Substitutions in a minibinder against a ParA family protein

The target is a ParA family protein from Eubacteriales, possibly a single domain of it: MKKIIGFFGGDSQVGTTMISQSIAECLKTCGKQVLLIKGSGKYGEEFMNGDGRYSLDDIKANIISGKVSYEDMEQVIIESKGLFVISSVRNPFTSKYYPENTYEVMLASVADEFDYIVIDAGNDANLGLMISALNVSDSRYFVTTQQSKAIHRLIQMKKNITQPLGLDGHLIINKYMKDPALFLKRDIESLCEIQNASMVPYLEYGWQMEMEGRTLMHFHKFAKSIEQIVADFEETPKKEKTWKKSFA

The starting minibinder is: HDDDLADIIEKILKRMGDDDLLAFLIFMFLLRKALKKLIEEGEKISEEVFRKVFREAYKEIRKYYPDFSLDFEYSFDGYYLIFKDGKIDLRR

Predicted starting complex, target first:
């Protein structure tokens, strides 16, 4: 059974990359086959390295034509650190258009190969990739922080994109600090008009871990917050099927 | 031939105003969703049905983007939206 989980933010600093990769790692430790798609419209994912040779750009013509084969997907899927990964666009300044059905067309040939597909939809750098991720996701997570700029950008994304599409989602407040000088959970829920937000704690080591290509999953408070989010959509694991085959 | 579709789409977007890409993507989403629903229900999409669905999607997007306009001609042939410079398969 395939489930598609999308992570959306209006700002590159809200941490959709840390969140989405941590979710993918958590699902992998549950014995699931996971495809992680770097769909932010920007290159340079510090946690999962593409070698720069293959990305969404290499199958863009096939995506636009509506004909993406299994072999096309094998070209762009790379196994890294026990996860299968598709790198984002190589040149965001020249890759302006992806159609609104990109992921529907793209994933059709490989949908049954994975238990979960996690999409780091990131930011508004590529509207077509973002709209397509909104469309195909079974669960949508809108990511903000306690910063006024991040909250405002999320409100604008809701007004201008998700409301016209008739789509909703869950709220994640990343880098959360209990500081009365900041917007708190209830303030942000009210401003965004989304209840029951999940909070992911701020840890001072986040920047260092990003430089090392690692998530914060070895820190207990962080990992627990991620596990609580995964519990929203992951059934209790049954007997694990060991999947050792590569896409090669 | 398939490589030319990106160029065709860019030409269509250049005929639109500078800020119309978002509205166009949402319009295409609404149009495809409506057509897909009819196909799944077993309906054959006639030109009359297509034009009705097209107008409904266009009206809906203009609630949010009242300045959005399609300044190009189109036609319908099966499940294709046909422009002067090419066609888009609306099933996919």
């Amino acid at each position: 059974m395939k489930k598609i989980i999308g992570f959306f933010g209006g700002d590159s600093q809200v941490g959709t990359t840390m969140i989405s990769q941590s979710i993918a790692e958590c699902l992998k430790t549950c014995g699931k086959q996971v495809l992680l798609i770097k769909g932010s419209g920007k290159y340079g994912e510090e946690f999962m390295n593409g070698d720069g040779r293959y990305s969404l750009d290499d199958i863009k013509a096939n995506i636009i034509s509506g004909k993406v084969s299994y072999e096309d997907m094998e070209q762009v899927i790379i196994e890294s650190k026990g996860l299968f990964v598709i790198s984002s666009v190589r040149n965001p300044f020249t890759s302006k258009y992806y159609p609104e059905n990109t992921y529907e067309v793209m994933l059709a040939s490989v949908a049954d190969e994975f238990d979960y597909i996690v999409i780091d939809a990131g930011n508004d750098a590529n509207l077509g990739l973002m709209i397509s991720a909104l469309n195909v996701s079974d669960s949508r997570y809108f990511v903000t922080t306690q910063q006024s700029k991040a909250i405002h950008r999320l409100i604008q994304m809701k007004k201008n994109i998700t409301q016209p599409l008739g789509l909703d989602g869950h709220l994640i407040i990343n880098k959360y600090m209990k500081d009365p000088a900041l917007f708190l959970k209830r303030d942000i829920e009210s401003l965004c008009e989304i209840q029951n937000a999940s909070m992911v704690p701020y840890l001072e080591y986040g920047w260092q871990m990003e430089m090392e290509g690692r998530t914060l999953m070895h820190f207990h408070k962080f990992a627990k917050s991620i596990e609580q989010i995964v519990a929203d959509f992951e059934e209790t694991p049954k007997k694990e099927k060991t999947w050792k085959k590569s896409f090669a | 031939h398939d490589d030319d579709l990106a160029d065709i789409i860019e030409k269509i977007l250049k005929r639109m105003g500078d800020d119309d890409l978002l509205a166009f993507l949402i319009f295409m989403f609404l149009l495809r969703k409506a057509l897909k629903k009819l196909i799944e229900e077993g309906e054959k999409i006639s030109e009359e049905v297509f034009r009705k669905v097209f107008r409904e999607a266009y009206k809906e997007i203009r609630k949010y983007y009242p300045d959005f306009s399609l300044d190009f001609e189109y036609s319908f042939d099966g499940y294709y939206l046909i422009f002067k410079d090419g066609k888009i398969d609306l099933r996919r």

All structures and outcomes here come from computational prediction and may not reflect real binding.

1. The first candidate is L25F/R32Q/Y64F/Y65H, and it is predicted to bind far more weakly than the starting design, which remains the baseline. There, binder L25 sits against target P99, L127, G128 and I131, and R32 forms a salt bridge with target E100. Binder Y64 rests on target Q163 and P164, while Y65 hydrogen-bonds to the backbone of N160. The candidate has no reliable bound structure, so crowding at 25 and the lost charge at 32 are only possible causes.

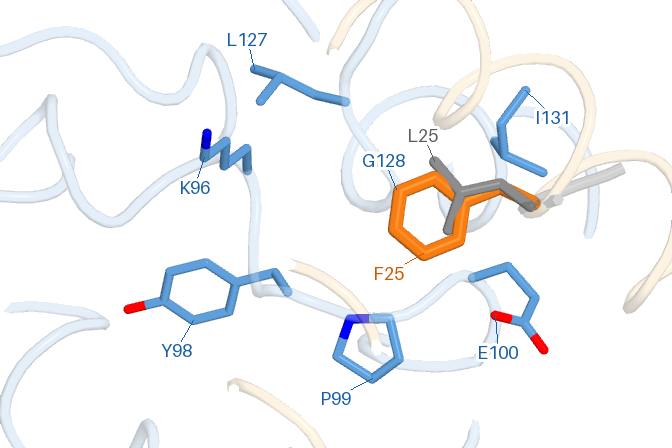
L25F near target P99, L127, G128 and I131, with the old side chain in gray, the new one in orange and target residues in blue. These views use one predicted model apiece and draw its polar contacts as dashes; some don't hold up in repeat predictions, and the text doesn't count them.

2. Under L22A/R32Q/K36L/Y64W, predicted affinity falls a long way. Alanine shortens a side chain that touches target L127 and I161, and tryptophan puts a larger ring where Y64 meets target P164. R32Q and K36L remove the charges paired with target E100 and E104. Any of these could hurt, but the model cannot place this binder with confidence.

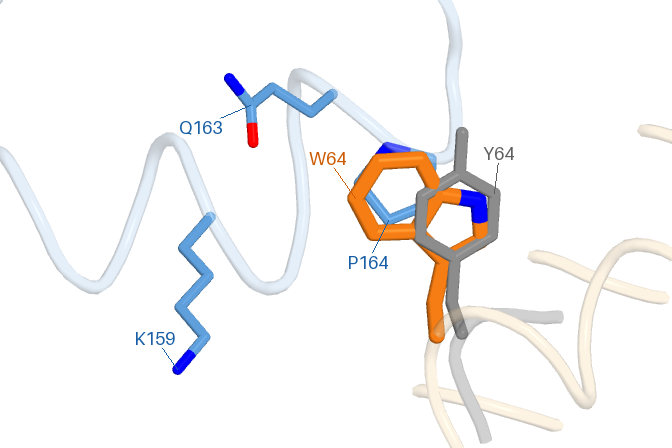
Y64W near target K159, Q163 and P164.

3. Expected affinity after D2Q/I26F/L30M/R92Q stands far below the baseline's. In the baseline, binder I26 on helix 2 lies against target P164 and L165, while L30 only grazes P164. At the binder's two ends, D2 touches target S65 and R92 hydrogen-bonds with G66 and N101. Phenylalanine may be too bulky at 26, though without a dependable pose that is a guess.

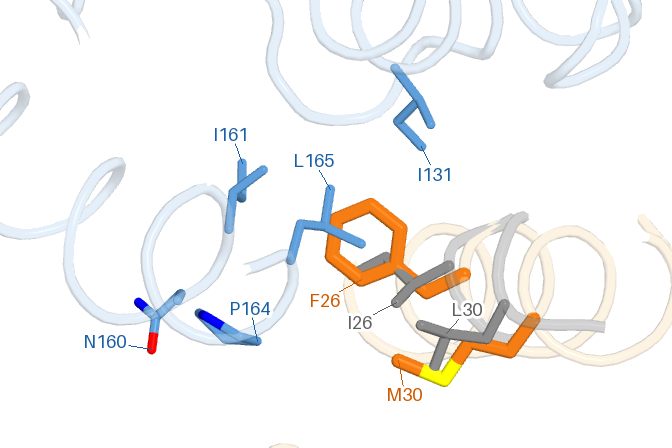
I26F and L30M near target I161, P164 and L165.

4. Next is D3I/R32Q/R92P, whose predicted binding is weaker than the baseline's. Binder D3 has little contact to lose, but proline at 92 lacks both arginine's hydrogen-bonding side chain and a backbone NH. No convincing complex emerges. Each candidate with R32Q has now fared poorly, suggesting that the salt bridge to target E100 matters, although that substitution is never tested alone.

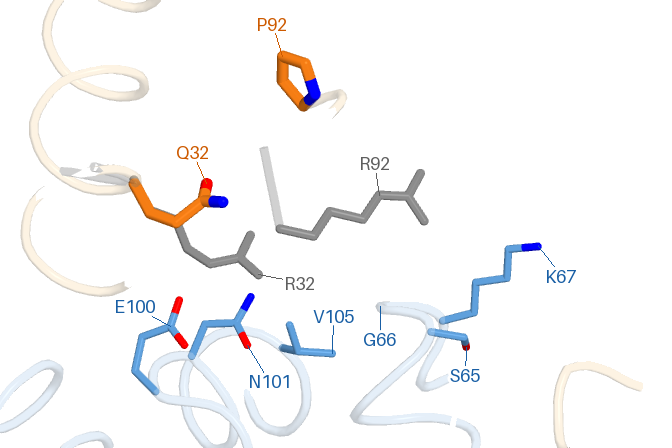
R32Q and R92P with target G66, K67, E100 and N101.

5. With L22I/F29V, the binder is predicted to bind more strongly, and this becomes the baseline. Both positions are on helix 2. I22 keeps its contact with target L127 but lets go of I161. V29 retains the phenylalanine's contacts with target N135 and L165 and adds E100. Elsewhere, binder K33 gains a hydrogen bond to target N135, while K36 loses its salt bridge and L25 leaves target G128. Perhaps the smaller residue at 29 lets the helix settle better, but the two substitutions cannot be separated.

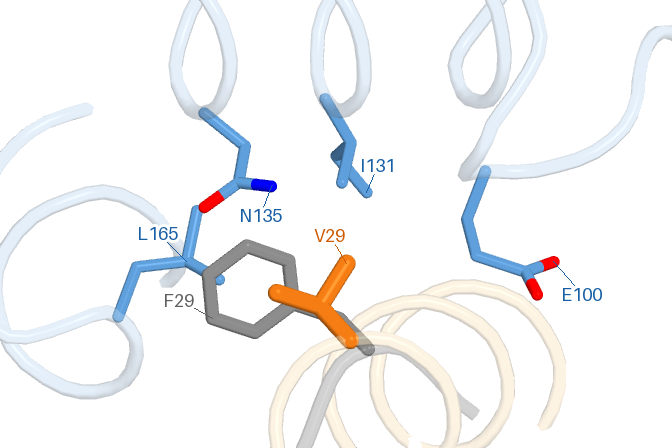
F29V among target E100, I131, N135 and L165.

6. Under D3Y/I9Y, modelled affinity moves upward, and both substitutions are carried forward. Binder position 3 has no lasting target contact before or after. On helix 1, I9 touches target I64, whereas Y9 also reaches P99 and hydrogen-bonds to E100. Tyrosine suits such a mixed surface, offering a ring for the nonpolar residues and a hydroxyl for the acid, so it is the likelier contributor. The salt bridge from binder K36 to target E104 also returns.

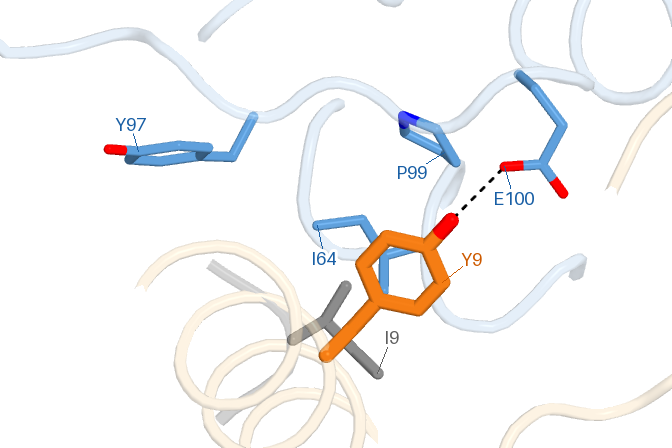
I9Y with target I64, Y97, P99 and E100.

7. Predicted affinity after L13F/V29K stands below the baseline's. Binder F13 extends its reach from target Y97 to K96 and Y98. K29 keeps valine's contacts, hydrogen-bonds to the backbone of target E100 and pairs with E104. However, binder K36 loses E104, and the salt bridges from binder D2 and E10 to target K67 and K60 disappear. The new contacts may simply come at the expense of existing ones.

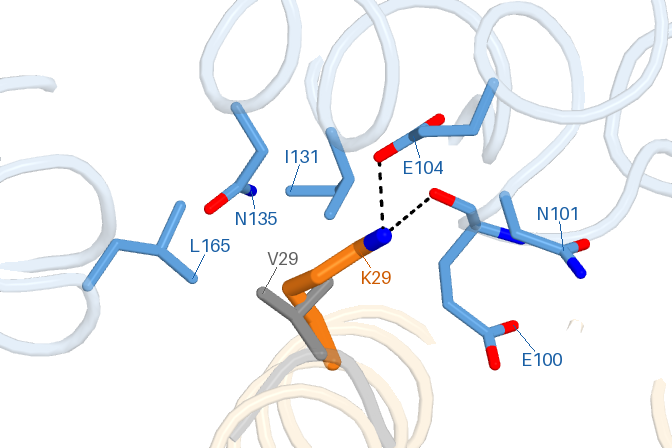
V29K with target E100, E104, N135 and L165.

8. For L5I/A6K/I22V/I61V, binding is computed to be weaker than the baseline's. Binder A6 fits against target A61 and I64, but lysine there only brushes I64. V22 touches target N126 instead of L127, and binder L25 loses L127 too. Position 5 stays marginal, and 61 gives up a faint contact with target P164. Poorer coverage of nonpolar surface, especially L127, is a plausible explanation.

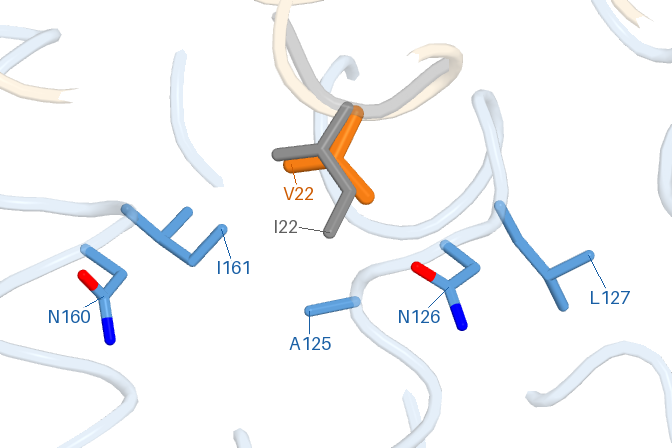
I22V near target N126, L127 and I161.

9. The D2A/L13M/L30H/K33R candidate is predicted to bind more strongly and takes over as the baseline. Binder H30 hydrogen-bonds to the backbone of target P164, which leucine hardly touched. R33 keeps lysine's hydrogen bond to target N135 and adds one to the backbone of L165. M13 stays on target Y97, while A2 gives up the salt bridge to K67. The benefit probably comes from helix 2 supplying donors to backbone carbonyls at the edge of a hydrophobic patch, though no substitution is isolated.

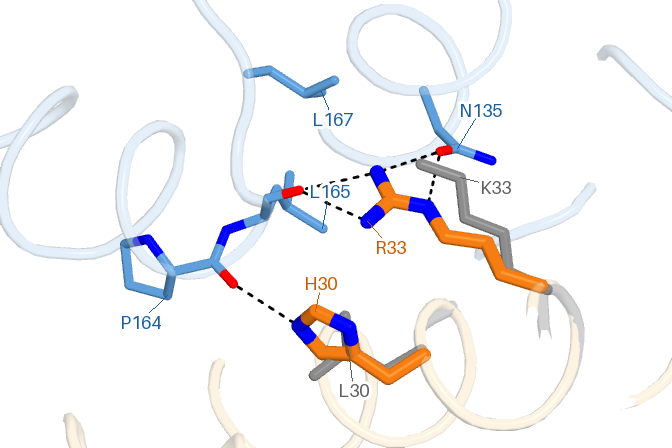
K33R and L30H beside target N135, P164 and L165.

10. Under L5I/L25R, predicted affinity barely moves, so the baseline stays. Binder R25 preserves leucine's contacts with target E100, L127 and I131, forms a salt bridge with E100 and hydrogen-bonds to the backbones of K96, Y98 and N126. I5 shifts from target S65 to I64. Meanwhile, binder Y9 loses I64, and E10 and K14 lose target Y97. These losses, plus the cost of burying a charge, may cancel the gains.

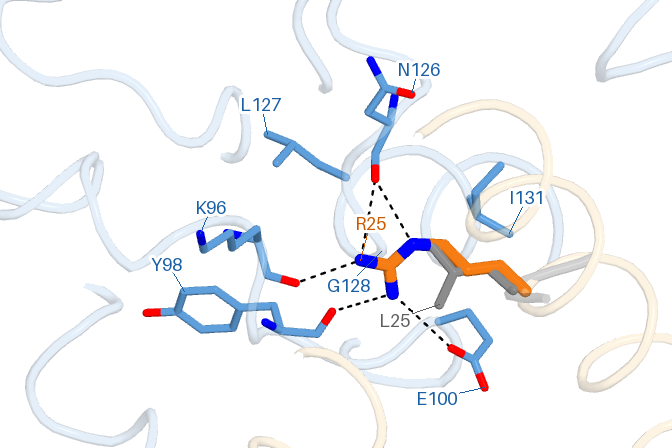
L25R with target K96, Y98, E100, N126, L127 and I131.

11. Expected affinity after E10D/L21K/L25I/H30R stands far below the baseline's. The shorter binder D10 no longer reaches target Y97, and K21 abandons the leucine's contact with target L127. Binder Y9 also slips off target I64 and P99. I25 keeps the same partners, and R30 bonds to the backbone of target L165 as well as P164. The lost packing seems to outweigh that extra hydrogen bonding.

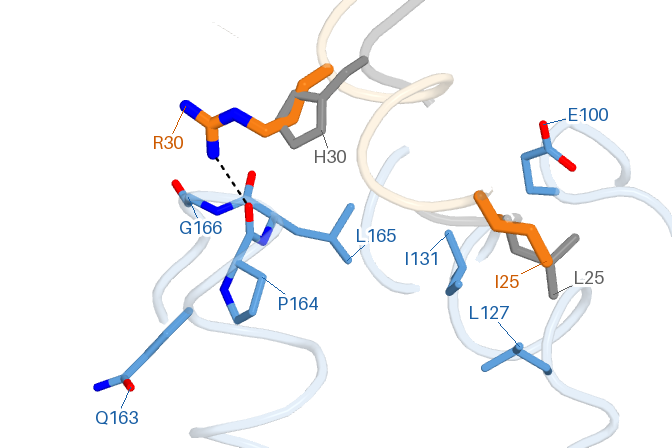
L25I and H30R with target L127, I131, P164 and L165.

12. M13R/R33E/Y64Q comes next, with predicted binding much weaker than the baseline's. It puts a charge where binder M13 meets target Y97 and removes the ring that rests on target Q163 and P164. Glutamate at 33 also cannot donate arginine's hydrogen bonds to target N135 and the L165 backbone. No trustworthy pose is available to show which change matters most.

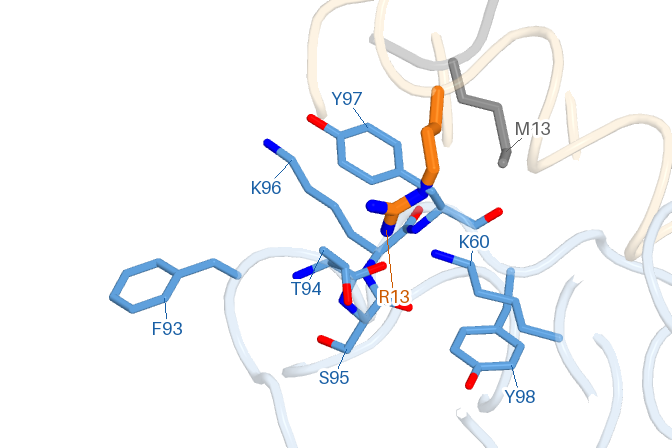
M13R, laid onto the earlier design's pose, near target K60, K96 and Y97.

13. With L5S/Y9F/M13E/I22E, the binder is expected to bind far more weakly. Acids replace the nonpolar side chains facing target Y97 and L127. F9 lacks the hydroxyl for bonding to target E100, and S5 shortens the side chain beside target S65. Charging those hydrophobic contacts is a reasonable suspect, but the binder's placement is too uncertain to confirm it.

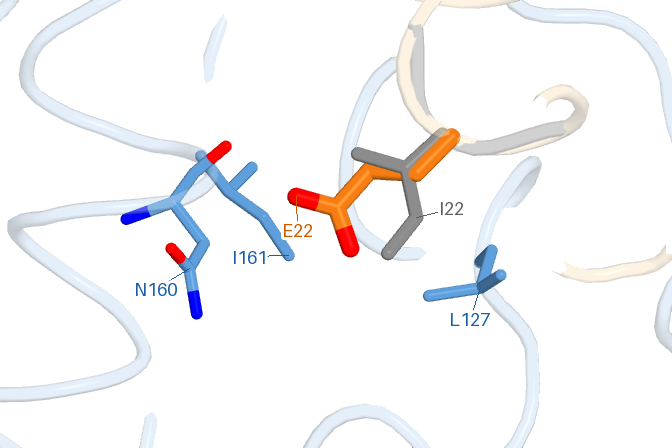
I22E, laid onto the earlier design's pose, near target L127, N160 and I161.

14. Under V29I/Y64I/Y65F, modelled affinity moves downward. Binder I29 touches the same residues as valine. Isoleucine at 64 keeps target P164 but loses Q163, and F65, without a hydroxyl, loses the hydrogen bond to the backbone of target N160. A new salt bridge from binder D18 to target K96 is not enough to compensate. The contacts point more toward the lost tyrosines than toward position 29.

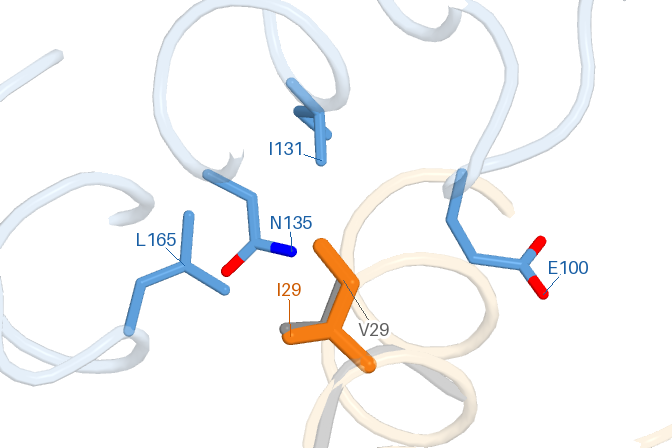
V29I among target E100, I131, N135 and L165.

15. Predicted affinity after K14E/L21M/R92M stands above the baseline's, and these substitutions are kept. Binder E14 still touches target Y97, and M21 still touches L127. M92 trades arginine's backbone hydrogen bond with target G66 for nonpolar contact with V105. Binder Y9 gains packing on target E100, though it and A6 lose I64. Removing positive charge near target K67 may help, but the contacts do not clearly explain the gain.

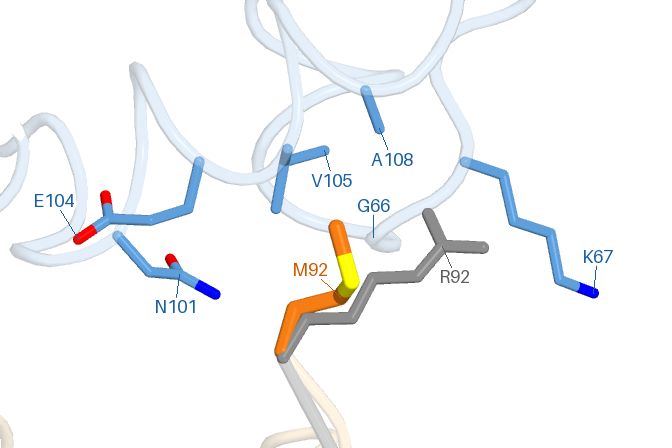
R92M near target G66, K67 and V105.

The best design is candidate 15, which accumulates the substitutions from candidates 5, 6, 9 and 15. It has a confidently modelled interface and is predicted to bind far more strongly than the start.

Its sequence is: HAYDLADIYEKIMERMGDDDMIAFLIFMVHLRRALKKLIEEGEKISEEVFRKVFREAYKEIRKYYPDFSLDFEYSFDGYYLIFKDGKIDLRM

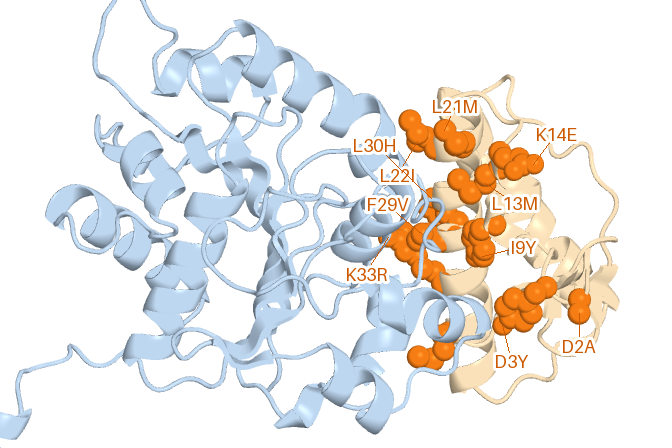
The final complex, with the target in pale blue, the binder in pale orange and side chains that differ from the start as orange spheres.

The predictions favor a binder whose helix 2 covers target L127, I131, I161, P164 and L165 with aliphatic side chains: methionine at 21, isoleucine at 22 and 26, leucine at 25 and a small valine at 29. Around that core they favor hydrogen-bond donors, with H30 and R33 addressing the backbone at target P164 and L165, R33 also reaching N135, and R32 pairing with E100.

On helix 1, the preferred arrangement is Y9 against target P99 and E100, with M13 and the glutamates at 10 and 14 against Y97. Binder Y64 and Y65 are worth keeping for target Q163, P164 and N160, and methionine at 92 suits V105.

The predictions argue against charges at binder 13, 21, 22 or 29, shrinking 22, putting aromatic bulk at 25 or 26, and removing the positive charge at 32 or 33. Extra polar contacts offer no assured gain when existing ones are displaced. Since every candidate combines substitutions, these preferences are inferences from groups of changes.